# Mutating a nanobody against tetracenomycin F2 cyclase

The target is tetracenomycin F2 cyclase: MSRLLVVSRIVPGAQGRVAQIFAESDATELPRLTGVRHRSLYYLHDLCVHLMETVAVDPDAAAEVRDNPLYQQVNERLSAHTSPYLPTWRSPRDAVAGCFYSWDAAELPVPRRIC

The starting nanobody, numbered sequentially along the chain, is: EVQLVESGGGVVQPGGSLRLSCAASGFTFSSYLMYWYRQAAGIERELIASIRPDGSTYYVDSVKGRFTISRDNSENTMYLQMNSLRAEDTGLYYCARIGWFDFGPVLGSDGNTLYWGQGTLVTVSS

Predicted complex (target, then binder):
């Protein structure tokens, strides 16, 4: 299981709309197709942090998700309320926060140390 | 379908000016971060300016003070005013829209994350 933090800007007051978009999307097959097992969203003013915990998916299947109408619909809906943090954003990688420290206090049944 | 059509390119002398336009259709233009890129022969496309939905702008250092990006959301059009043109500004100019703002872990497809126009040629020569 890998952990990803994606950082973006969010339109002030749009938190409820963004949460609803993800609630609807998470009720579809998208979490399974993208390997997402956990999603949570945080804000501070206009900063949005999107935490995901993921499992590996077939790279070919992952590439096909981009063309999936459900995925494109989610991105279109979210575009009205969020935008890239960096003005130089070119790809999803440009929004990924770098993990520079990680620590686990106690191990559970399937412990993973992944930034 | 998303369409971006650039226009306004041409041949101009050093020190001259050009105004490029990007006509957008097939999406809610006013909601999207938009870009101008350029590509000189034998070089990768490079970002030169971007503009957010709220009108805030970004420029790379090489064009700062000479180029002005703007948008008219009522006309679904983005512009690039290019002043004090130099020979090194010669190239194919593309408008681009953000493709998908990532809300999933699809990290392996970053090469196709922008929607591109066909480009308009700018030649700066004496």
């Amino acid at each position: 299981m890998s952990r990803l933090l994606v950082v973006s800007r969010i339109v002030p007051g749009a938190q409820g709309r963004v949460a609803q978009i993800f609630a609807e999307s998470d009720a579809t097959e998208l979490p399974r197709l993208t390997g997402v097992r956990h999603r949570s969203l945080y804000y501070l003013h206009d900063l949005c942090v999107h935490l995901m915990e993921t499992v590996a998916v077939d790279p070919d299947a992952a590439a096909e998700v981009r063309d999936n109408p459900l995925y494109q619909q989610v991105n279109e809906r979210l575009s009205a309320h969020t935008s890239p943090y960096l003005p130089t954003w070119r790809s999803p990688r440009d929004a990924v926060a770098g993990c520079f420290y990680s620590w686990d206090a106690a191990e559970l049944p399937v412990p993973r140390r992944i930034c | 379908e998303v369409q971006l059509v650039e226009s306004g390119g041409g041949v101009v002398q050093p020190g001259g000016s050009l105004r490029l336009s990007c006509a957008a259709s097939g999406f809610t233009f006013s909601s999207y971060l938009m870009y101008w890129y350029r590509q000189a022969a034998g070089i990768e496309r490079e970002l030169i300016a971007s503009i957010r939905p709220d009108g805030s702008t970004y420029y790379v250092d090489s064009v700062k003070g000479r180029f002005t990006i703007s948008r008219d959301n009522s006309e679904n059009t983005m512009y690039l005013q290019m002043n004090s043109l130099r020979a090194e500004d010669t190239g194919l100019y593309y408008c681009a829209r953000i493709g998908w703002f990532d809300f999933g872990p699809v990290l392996g497809s970053d090469g196709n994350t922008l929607y591109w126009g066909q480009g308009t040629l700018v030649t700066v020569s004496s």

However plausible they look, all the structures and binding effects below are computed predictions, not measurements.

## Design 1: S50W

What is modeled here is S50W in CDR2, and it appears to impair binding severely. The binder's Ser50 hydrogen-bonds to the backbone of target Pro87. Tryptophan removes that hydroxyl and adds a bulky ring, probably more than the space allows, although the variant cannot be placed reliably enough to check. The starting nanobody remains the template, meaning the best design so far and the one that gets mutated next.

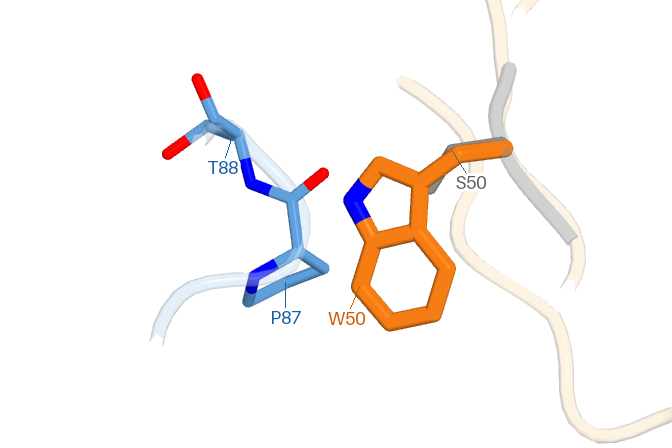
S50W laid onto the earlier pose, with the old side chain gray, the new one orange, and target Pro87 and Thr88 blue. Each close-up shows one of several predicted models, with close polar atoms joined by dashes; a bond that most other predictions lack is treated as absent in the text.

## Design 2: R52L

Applied to the template, R52L in CDR2 is predicted to be roughly binding-neutral. The binder's Arg52 hydrogen-bonds to target Ser83 and the backbones of Pro84 and Tyr85, but it also lies against the positively charged target Arg9. Leucine gives up those bonds, removes the like-charge pairing and rests on target Pro84, Leu86 and Pro87. The gains and losses seem to cancel, and the template keeps arginine.

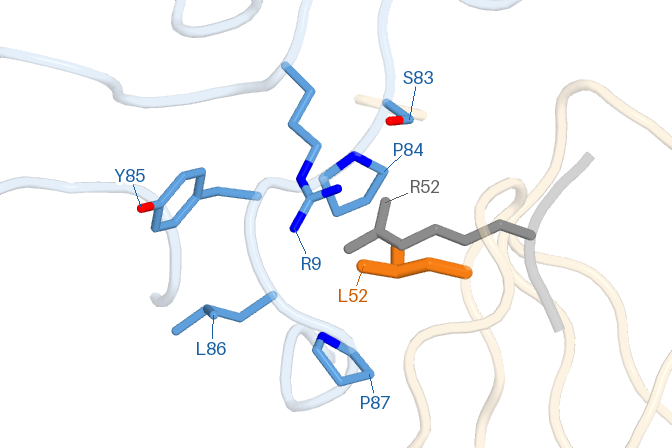
R52L beside target Arg9 and the stretch from Ser83 to Pro87.

## Design 3: S31N and D102H

The binder is altered by S31N in CDR1 and D102H in CDR3, and its predicted grip on the target tightens greatly. Where Ser31 only grazes target Ser79, Asn31 sits against both Ser79 and Ala80. Asp102 hydrogen-bonds to target Tyr71 and touches Pro92, whereas His102 lies against target Leu78 and Thr82 and hydrogen-bonds to the latter.

Histidine offers a flat packing surface along with polar nitrogens, which may suit this mixed patch. Since the mutations arrive together, neither can take the credit alone. Both carry forward into the new template.

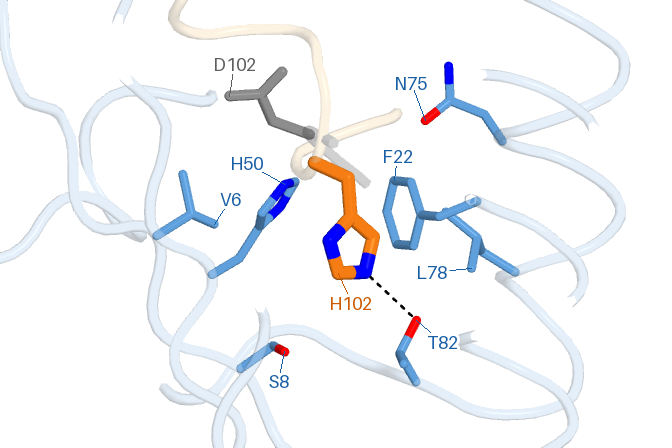
D102H among target Phe22, His50, Asn75, Leu78 and Thr82.

## Design 4: G104D

Following G104D in CDR3, predicted affinity stays about level with the template's. Gly104 has only glancing contact with target Tyr71 and Pro92. Aspartate forms a salt bridge with target Arg66 and leans on Pro92, but the binder's Pro105 loses target Leu4 and Val96, and its Leu107 loses target Val65. The new charge pair may simply be paid for in hydrophobic packing. Gly104 stays.

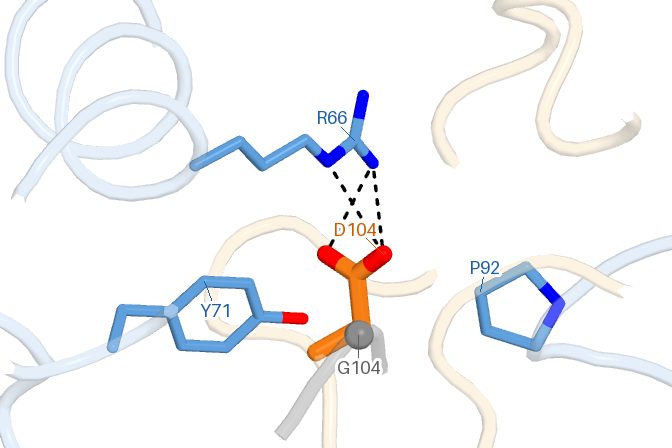
G104D with target Arg66, Tyr71 and Pro92.

## Design 5: R52K

If we introduce R52K, we see much looser binding in the model. Lysine touches target Pro87 and still puts a positive charge near target Arg9, yet makes none of arginine's hydrogen bonds to Ser83, Pro84 and Tyr85. The binder's Leu114 also loses target Trp89.

Compare this with leucine, which drops the bonds and the charge together. Lysine seems to keep the cost of arginine without its benefits, so a swap that looks conservative need not be. The template is unchanged.

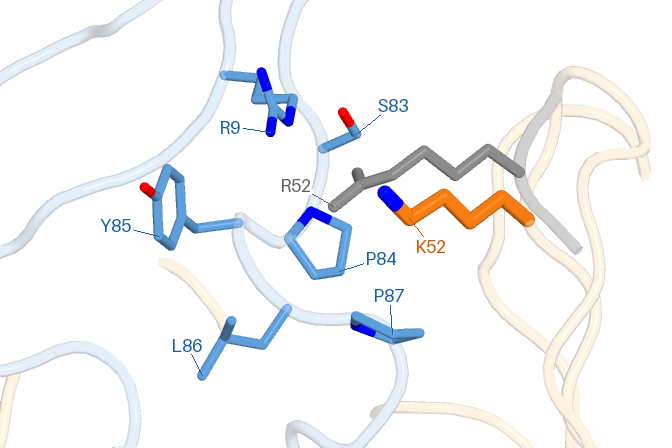
R52K near target Arg9 and residues Ser83 through Pro87.

## Design 6: W100L and F103I

In the variant with W100L and F103I, both in CDR3, predicted recognition of the target is poorer than in the template. Leu100 keeps tryptophan's contacts with target Tyr71 and Asn75 and adds Arg66 and Gln72. Phe103, however, reaches target Phe22, Arg39, Tyr71 and Val74 in the template, and isoleucine retains only Tyr71. A shorter, branched side chain failing to fill that pocket is a reasonable explanation, though the two effects are not separated. Neither mutation is kept.

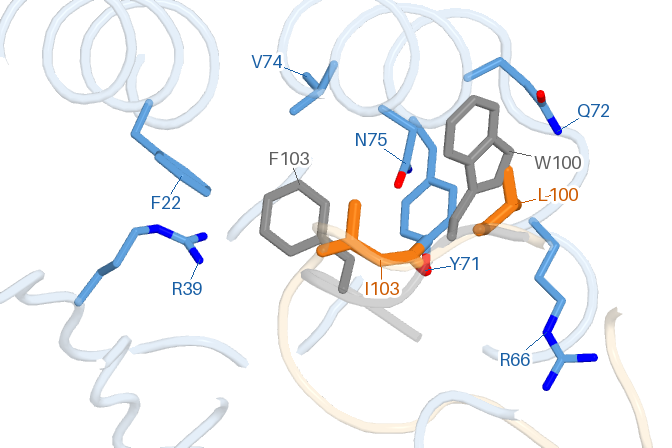
W100L and F103I with target Phe22, Arg39, Arg66, Tyr71, Gln72, Val74 and Asn75.

## Design 7: N31Q and S50G

This model combines N31Q with S50G, and the pair appears to weaken binding sharply. In the template, Asn31 rests on target Ser79 and Ala80, and Ser50 bonds to the backbone of target Pro87. Glutamine pushes the amide one carbon farther out, while glycine deletes the hydroxyl and makes the backbone more flexible. Either could matter, and there is no trustworthy bound structure to decide between them. Both are dropped.

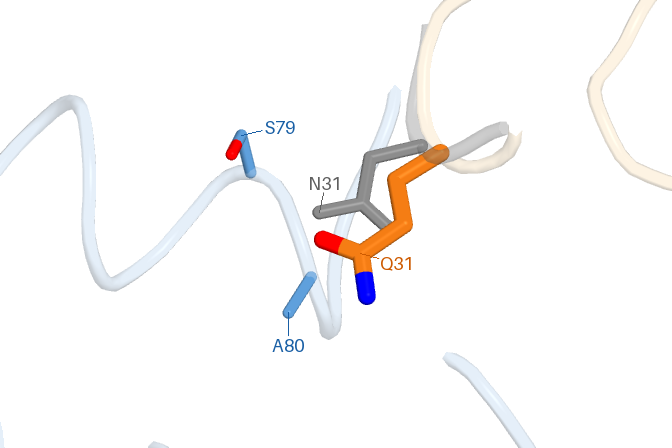
N31Q laid onto the earlier pose, next to target Ser79 and Ala80.

## Design 8: Y58N

Made on the template, Y58N in CDR2 is predicted to disfavor binding strongly. The binder's Tyr58 lies across target Pro87 and Thr88, and asparagine reaches only Pro87. Aromatic rings stack well against proline, so the likely loss is a broad, flat surface that a small amide cannot supply. Tyr58 is retained.

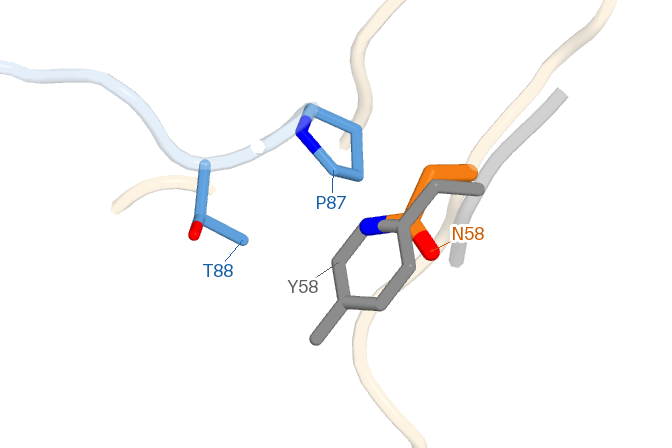
Y58N against target Pro87 and Thr88.

## Design 9: Y58N and S109I

The binder now receives Y58N together with S109I in CDR3, and its modeled grip is greatly loosened. Ser109 has no stable partner, and isoleucine finds one in target Arg66. Meanwhile Asn58 hardly reaches target Pro87, and the binder's Tyr35 and Ser50 lose their hydrogen bonds to the backbones of target Trp89 and Pro87. The added contact apparently cannot make up for a weaker hold on this target loop, and the template stands.

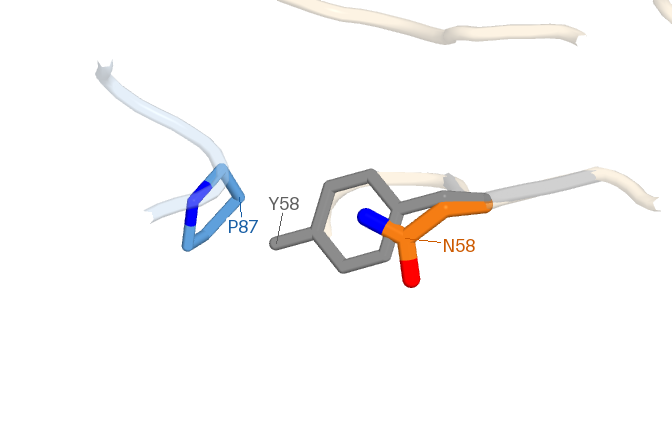
Y58N near target Pro87, with the old binder laid onto the new pose.

## Design 10: S50D and Y58K

After S50D and Y58K, computed affinity falls far below the template's. Ser50 and Tyr58 both engage target Pro87, and neither replacement holds a consistent contact. The binder's Leu47 also loses target Thr88, and its Arg52 loses the bond to target Ser83. Charged groups are costly to pull out of water, and this uncharged piece of loop probably offers little in return. Neither mutation goes forward.

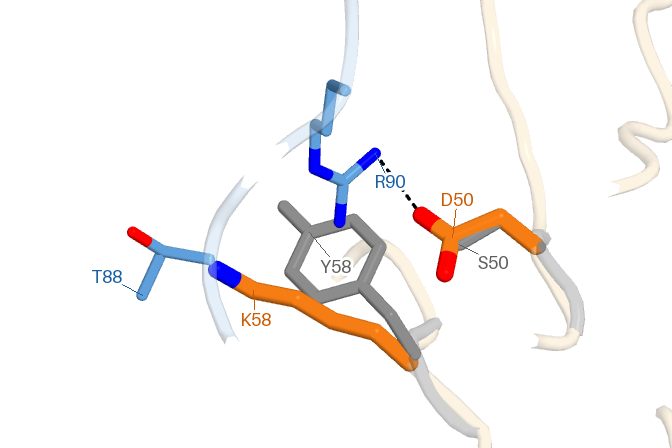
S50D and Y58K with target Thr88 and Arg90, the old binder laid onto the new pose.

## Design 11: Y58A

If we introduce Y58A, the prediction is much looser binding. Alanine still touches target Pro87 but loses Thr88, just as asparagine does. With a polar and a nonpolar small residue giving the same result, the missing tyrosine side chain looks like the cause. The template stays as it is.

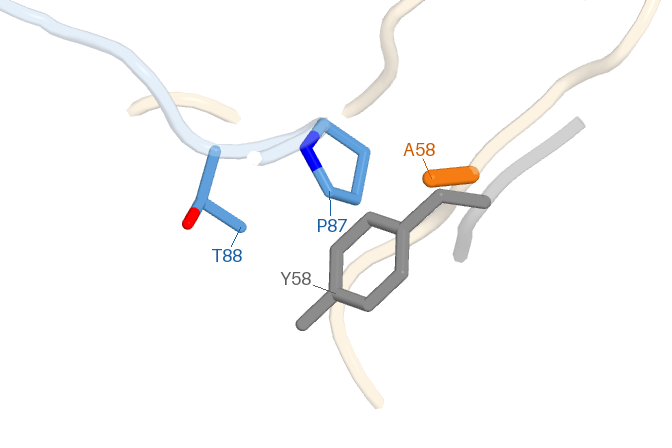
Y58A beside target Pro87 and Thr88.

## Design 12: Y35I

In the Y35I variant, modeled recognition is poorer than in the template. Tyr35, in CDR1, extends far enough to hydrogen-bond to the backbone of target Trp89. Isoleucine is shorter, has no hydroxyl and only brushes that residue. The binder's Pro105 loses target Leu4 as well, but the missing bond is the simplest explanation. Tyr35 stays.

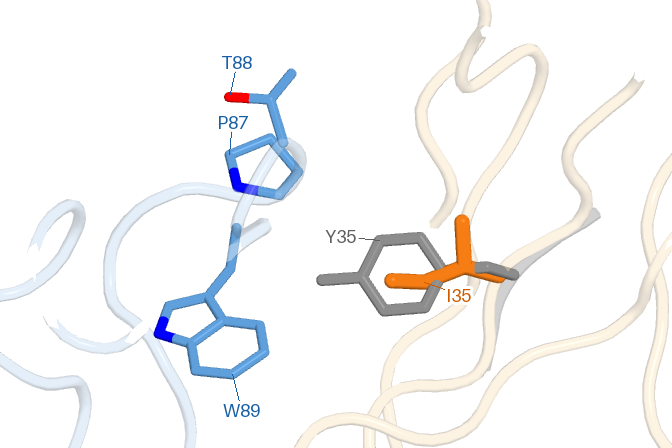
Y35I with target Pro87, Thr88 and Trp89.

## Design 13: W100Y

The mutation modeled in this case is W100Y, and it appears to enhance binding. Trp100 lies on a target helix at Tyr71 and Asn75. Tyrosine keeps both contacts, adds Gln72 and Glu76, and hydrogen-bonds to Glu76. Nearby, the backbone of binder His102 gains a bond to target His50, and binder Phe103 picks up target Thr34.

A ring tipped with a hydroxyl plausibly matches this polar helix face better than the larger indole does. Tyr100 joins Asn31 and His102 in the template.

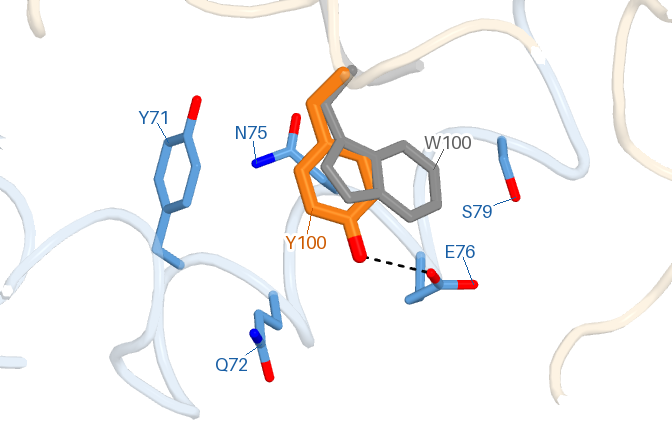
W100Y along target Tyr71, Gln72, Asn75, Glu76 and Ser79.

## Design 14: F103E and N112F

Applied to this template, F103E and N112F in CDR3 are expected to disfavor binding heavily. Phe103 sits among target Phe22, Thr34, Tyr71, Val74 and Asn75. Glutamate keeps Tyr71, touches Leu30 and forms a salt bridge with target Arg39, but gives up the rest. Phe112 trades asparagine's hydrogen bond to target Tyr71 for packing against Arg66, Tyr71 and Pro92.

Burying a carboxylate in a largely hydrophobic pocket may cost more than the salt bridge returns, though the lost bond at 112 could also contribute. Both mutations are discarded.

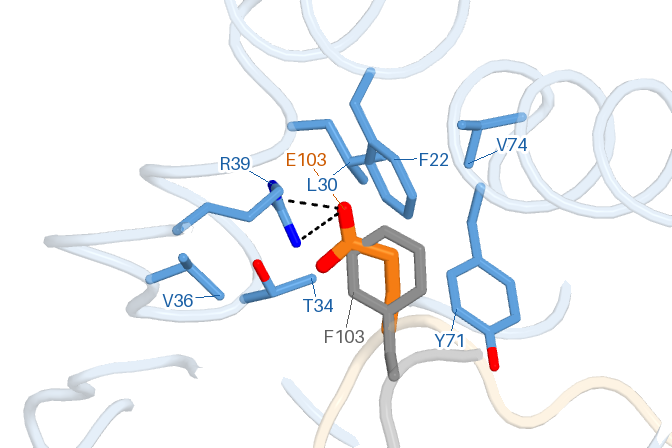
F103E among target Phe22, Leu30, Thr34, Val36, Arg39, Tyr71 and Val74.

## Design 15: R97Y

The binder is altered by R97Y at the base of CDR3, and its predicted hold becomes far weaker. Arg97 only skims target Glu76, and the variant yields no dependable pose, so the contacts do not explain the result. Arginine might help support the shape of the loop, but that is a guess. The template keeps it.

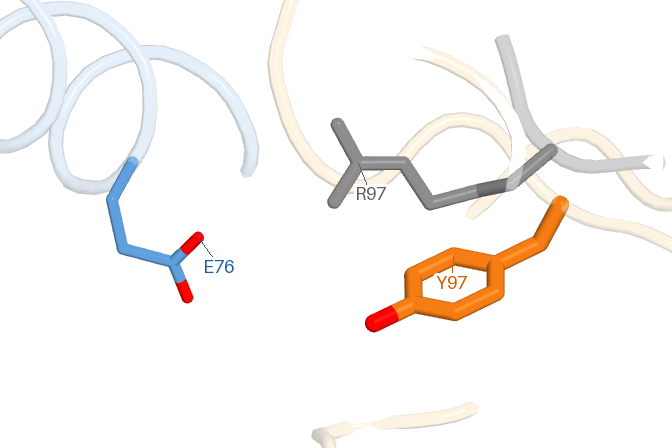
R97Y near target Glu76.

## Design 16: R52W and P105L

With R52W in CDR2 and P105L in CDR3, predicted affinity is roughly maintained relative to the template. Trp52 covers target Arg9, Leu86 and Pro87 without charge repulsion and keeps the hydrogen bond to the Pro84 backbone, while losing those to Ser83 and Tyr85. Leu105 retains proline's contact with target Val96 and exchanges Leu4 and Pro92 for Arg93.

Position 52 again seems able to trade hydrogen bonds for packing, although one mutation could be masking the other. Neither is adopted.

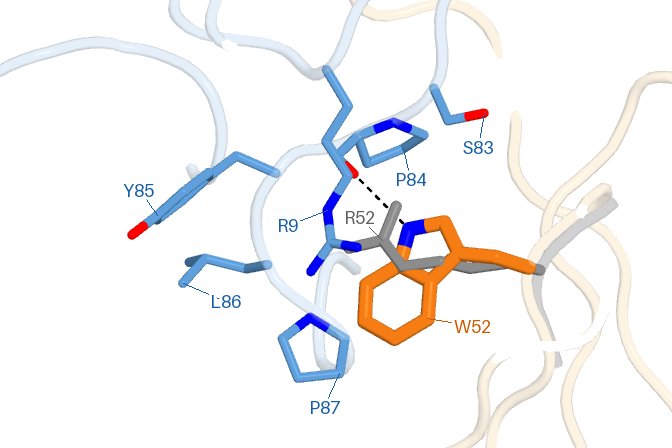
R52W with target Arg9 and the segment from Ser83 to Pro87.

## Design 17: N31M

If we put in N31M, modeled binding is much looser. In the current template, Asn31 hydrogen-bonds to target Ser79 and rests against Ser79 and Ala80. Methionine keeps only Ala80, and the neighboring binder Tyr32 loses its bonds to target Glu76 and Ser79. A new salt bridge between binder Asp110 and target Arg93 does not compensate. The short amide seems to support a small polar network, and Asn31 stays.

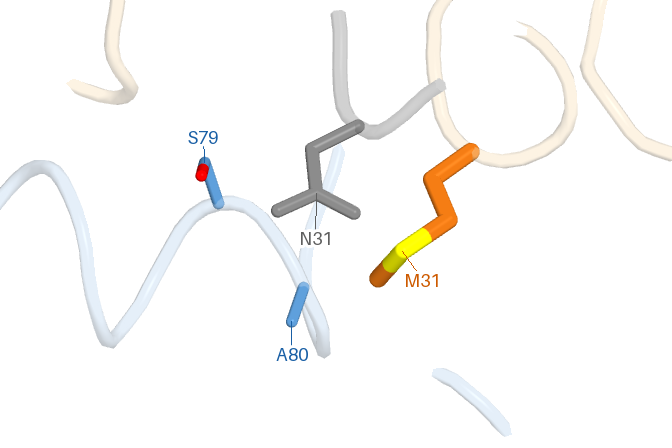
N31M beside target Ser79 and Ala80.

## Design 18: H102D and L107F

In the variant with H102D and L107F, both in CDR3, predicted recognition is far poorer than in the template. Asp102 keeps a hydrogen bond to target Asn75 but leaves histidine's other partners, His50, Leu78 and Thr82, for Tyr71 and Pro92. Leu107 nestles among target Thr34, Ala62, Val65, Arg66 and Tyr71, whereas Phe107 turns to Leu4, Pro92 and Val96, keeping the backbone bond to Arg66.

The binder also shifts on the target, and its Asn31 comes away from target Ser79 and Ala80. The result fits a useful role for His102, but the larger residue at 107 could equally be responsible. Neither mutation is kept.

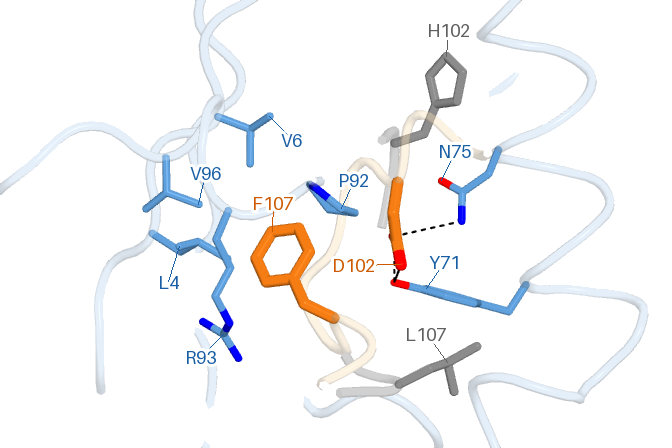
H102D and L107F with target Leu4, Tyr71, Asn75, Pro92 and Val96, the old binder laid onto the new pose.

## The final design: S31N, W100Y and D102H

The best overall is design 13, which has a confidently modeled interface and is predicted to bind far better than the starting nanobody.

Its sequence is: EVQLVESGGGVVQPGGSLRLSCAASGFTFSNYLMYWYRQAAGIERELIASIRPDGSTYYVDSVKGRFTISRDNSENTMYLQMNSLRAEDTGLYYCARIGYFHFGPVLGSDGNTLYWGQGTLVTVSS

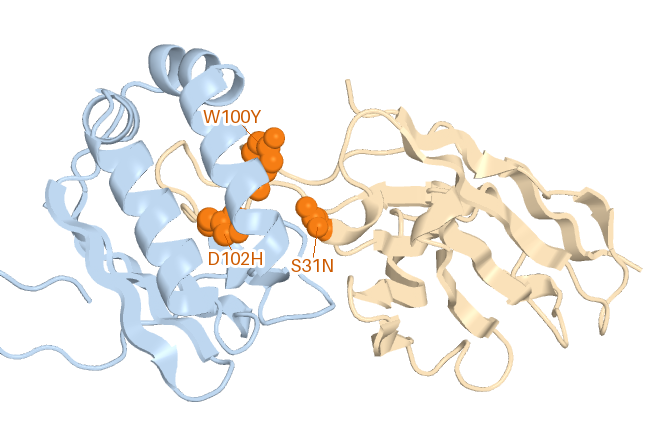
The final complex, with the target pale blue, the binder pale orange, and the side chains from S31N, W100Y and D102H as orange spheres.

## What this target wants from a binder

Along the target helix from Tyr71 to Ala80, the predictions favor side chains that both pack and hydrogen-bond. The binder supplies a short amide at 31, tyrosines at 32 and 100, and histidine at 102. Single mutations support Asn31 and Tyr100, while the case for His102 rests on paired changes. Beside that helix, the models favor an aromatic ring at binder position 103, reaching toward target Phe22, and leucine at 107, again on paired evidence.

On the target stretch from Ser83 to Trp89, the favored binder has a small hydroxyl at 50 and a long-reaching one at 35 to bond to the backbone, plus a tyrosine ring at 58 over target Pro87 and Thr88. Binder position 52 is more flexible, accepting either arginine's hydrogen bonds or uncharged packing.

The predictions argue against lysine at 52, bulk at 50, small residues at 58, charges at 50 and 58 together, methionine at 31, isoleucine at 35 and tyrosine at 97. They also give little reason to chase salt bridges, since each design that gains one gives up other contacts and none improves predicted binding.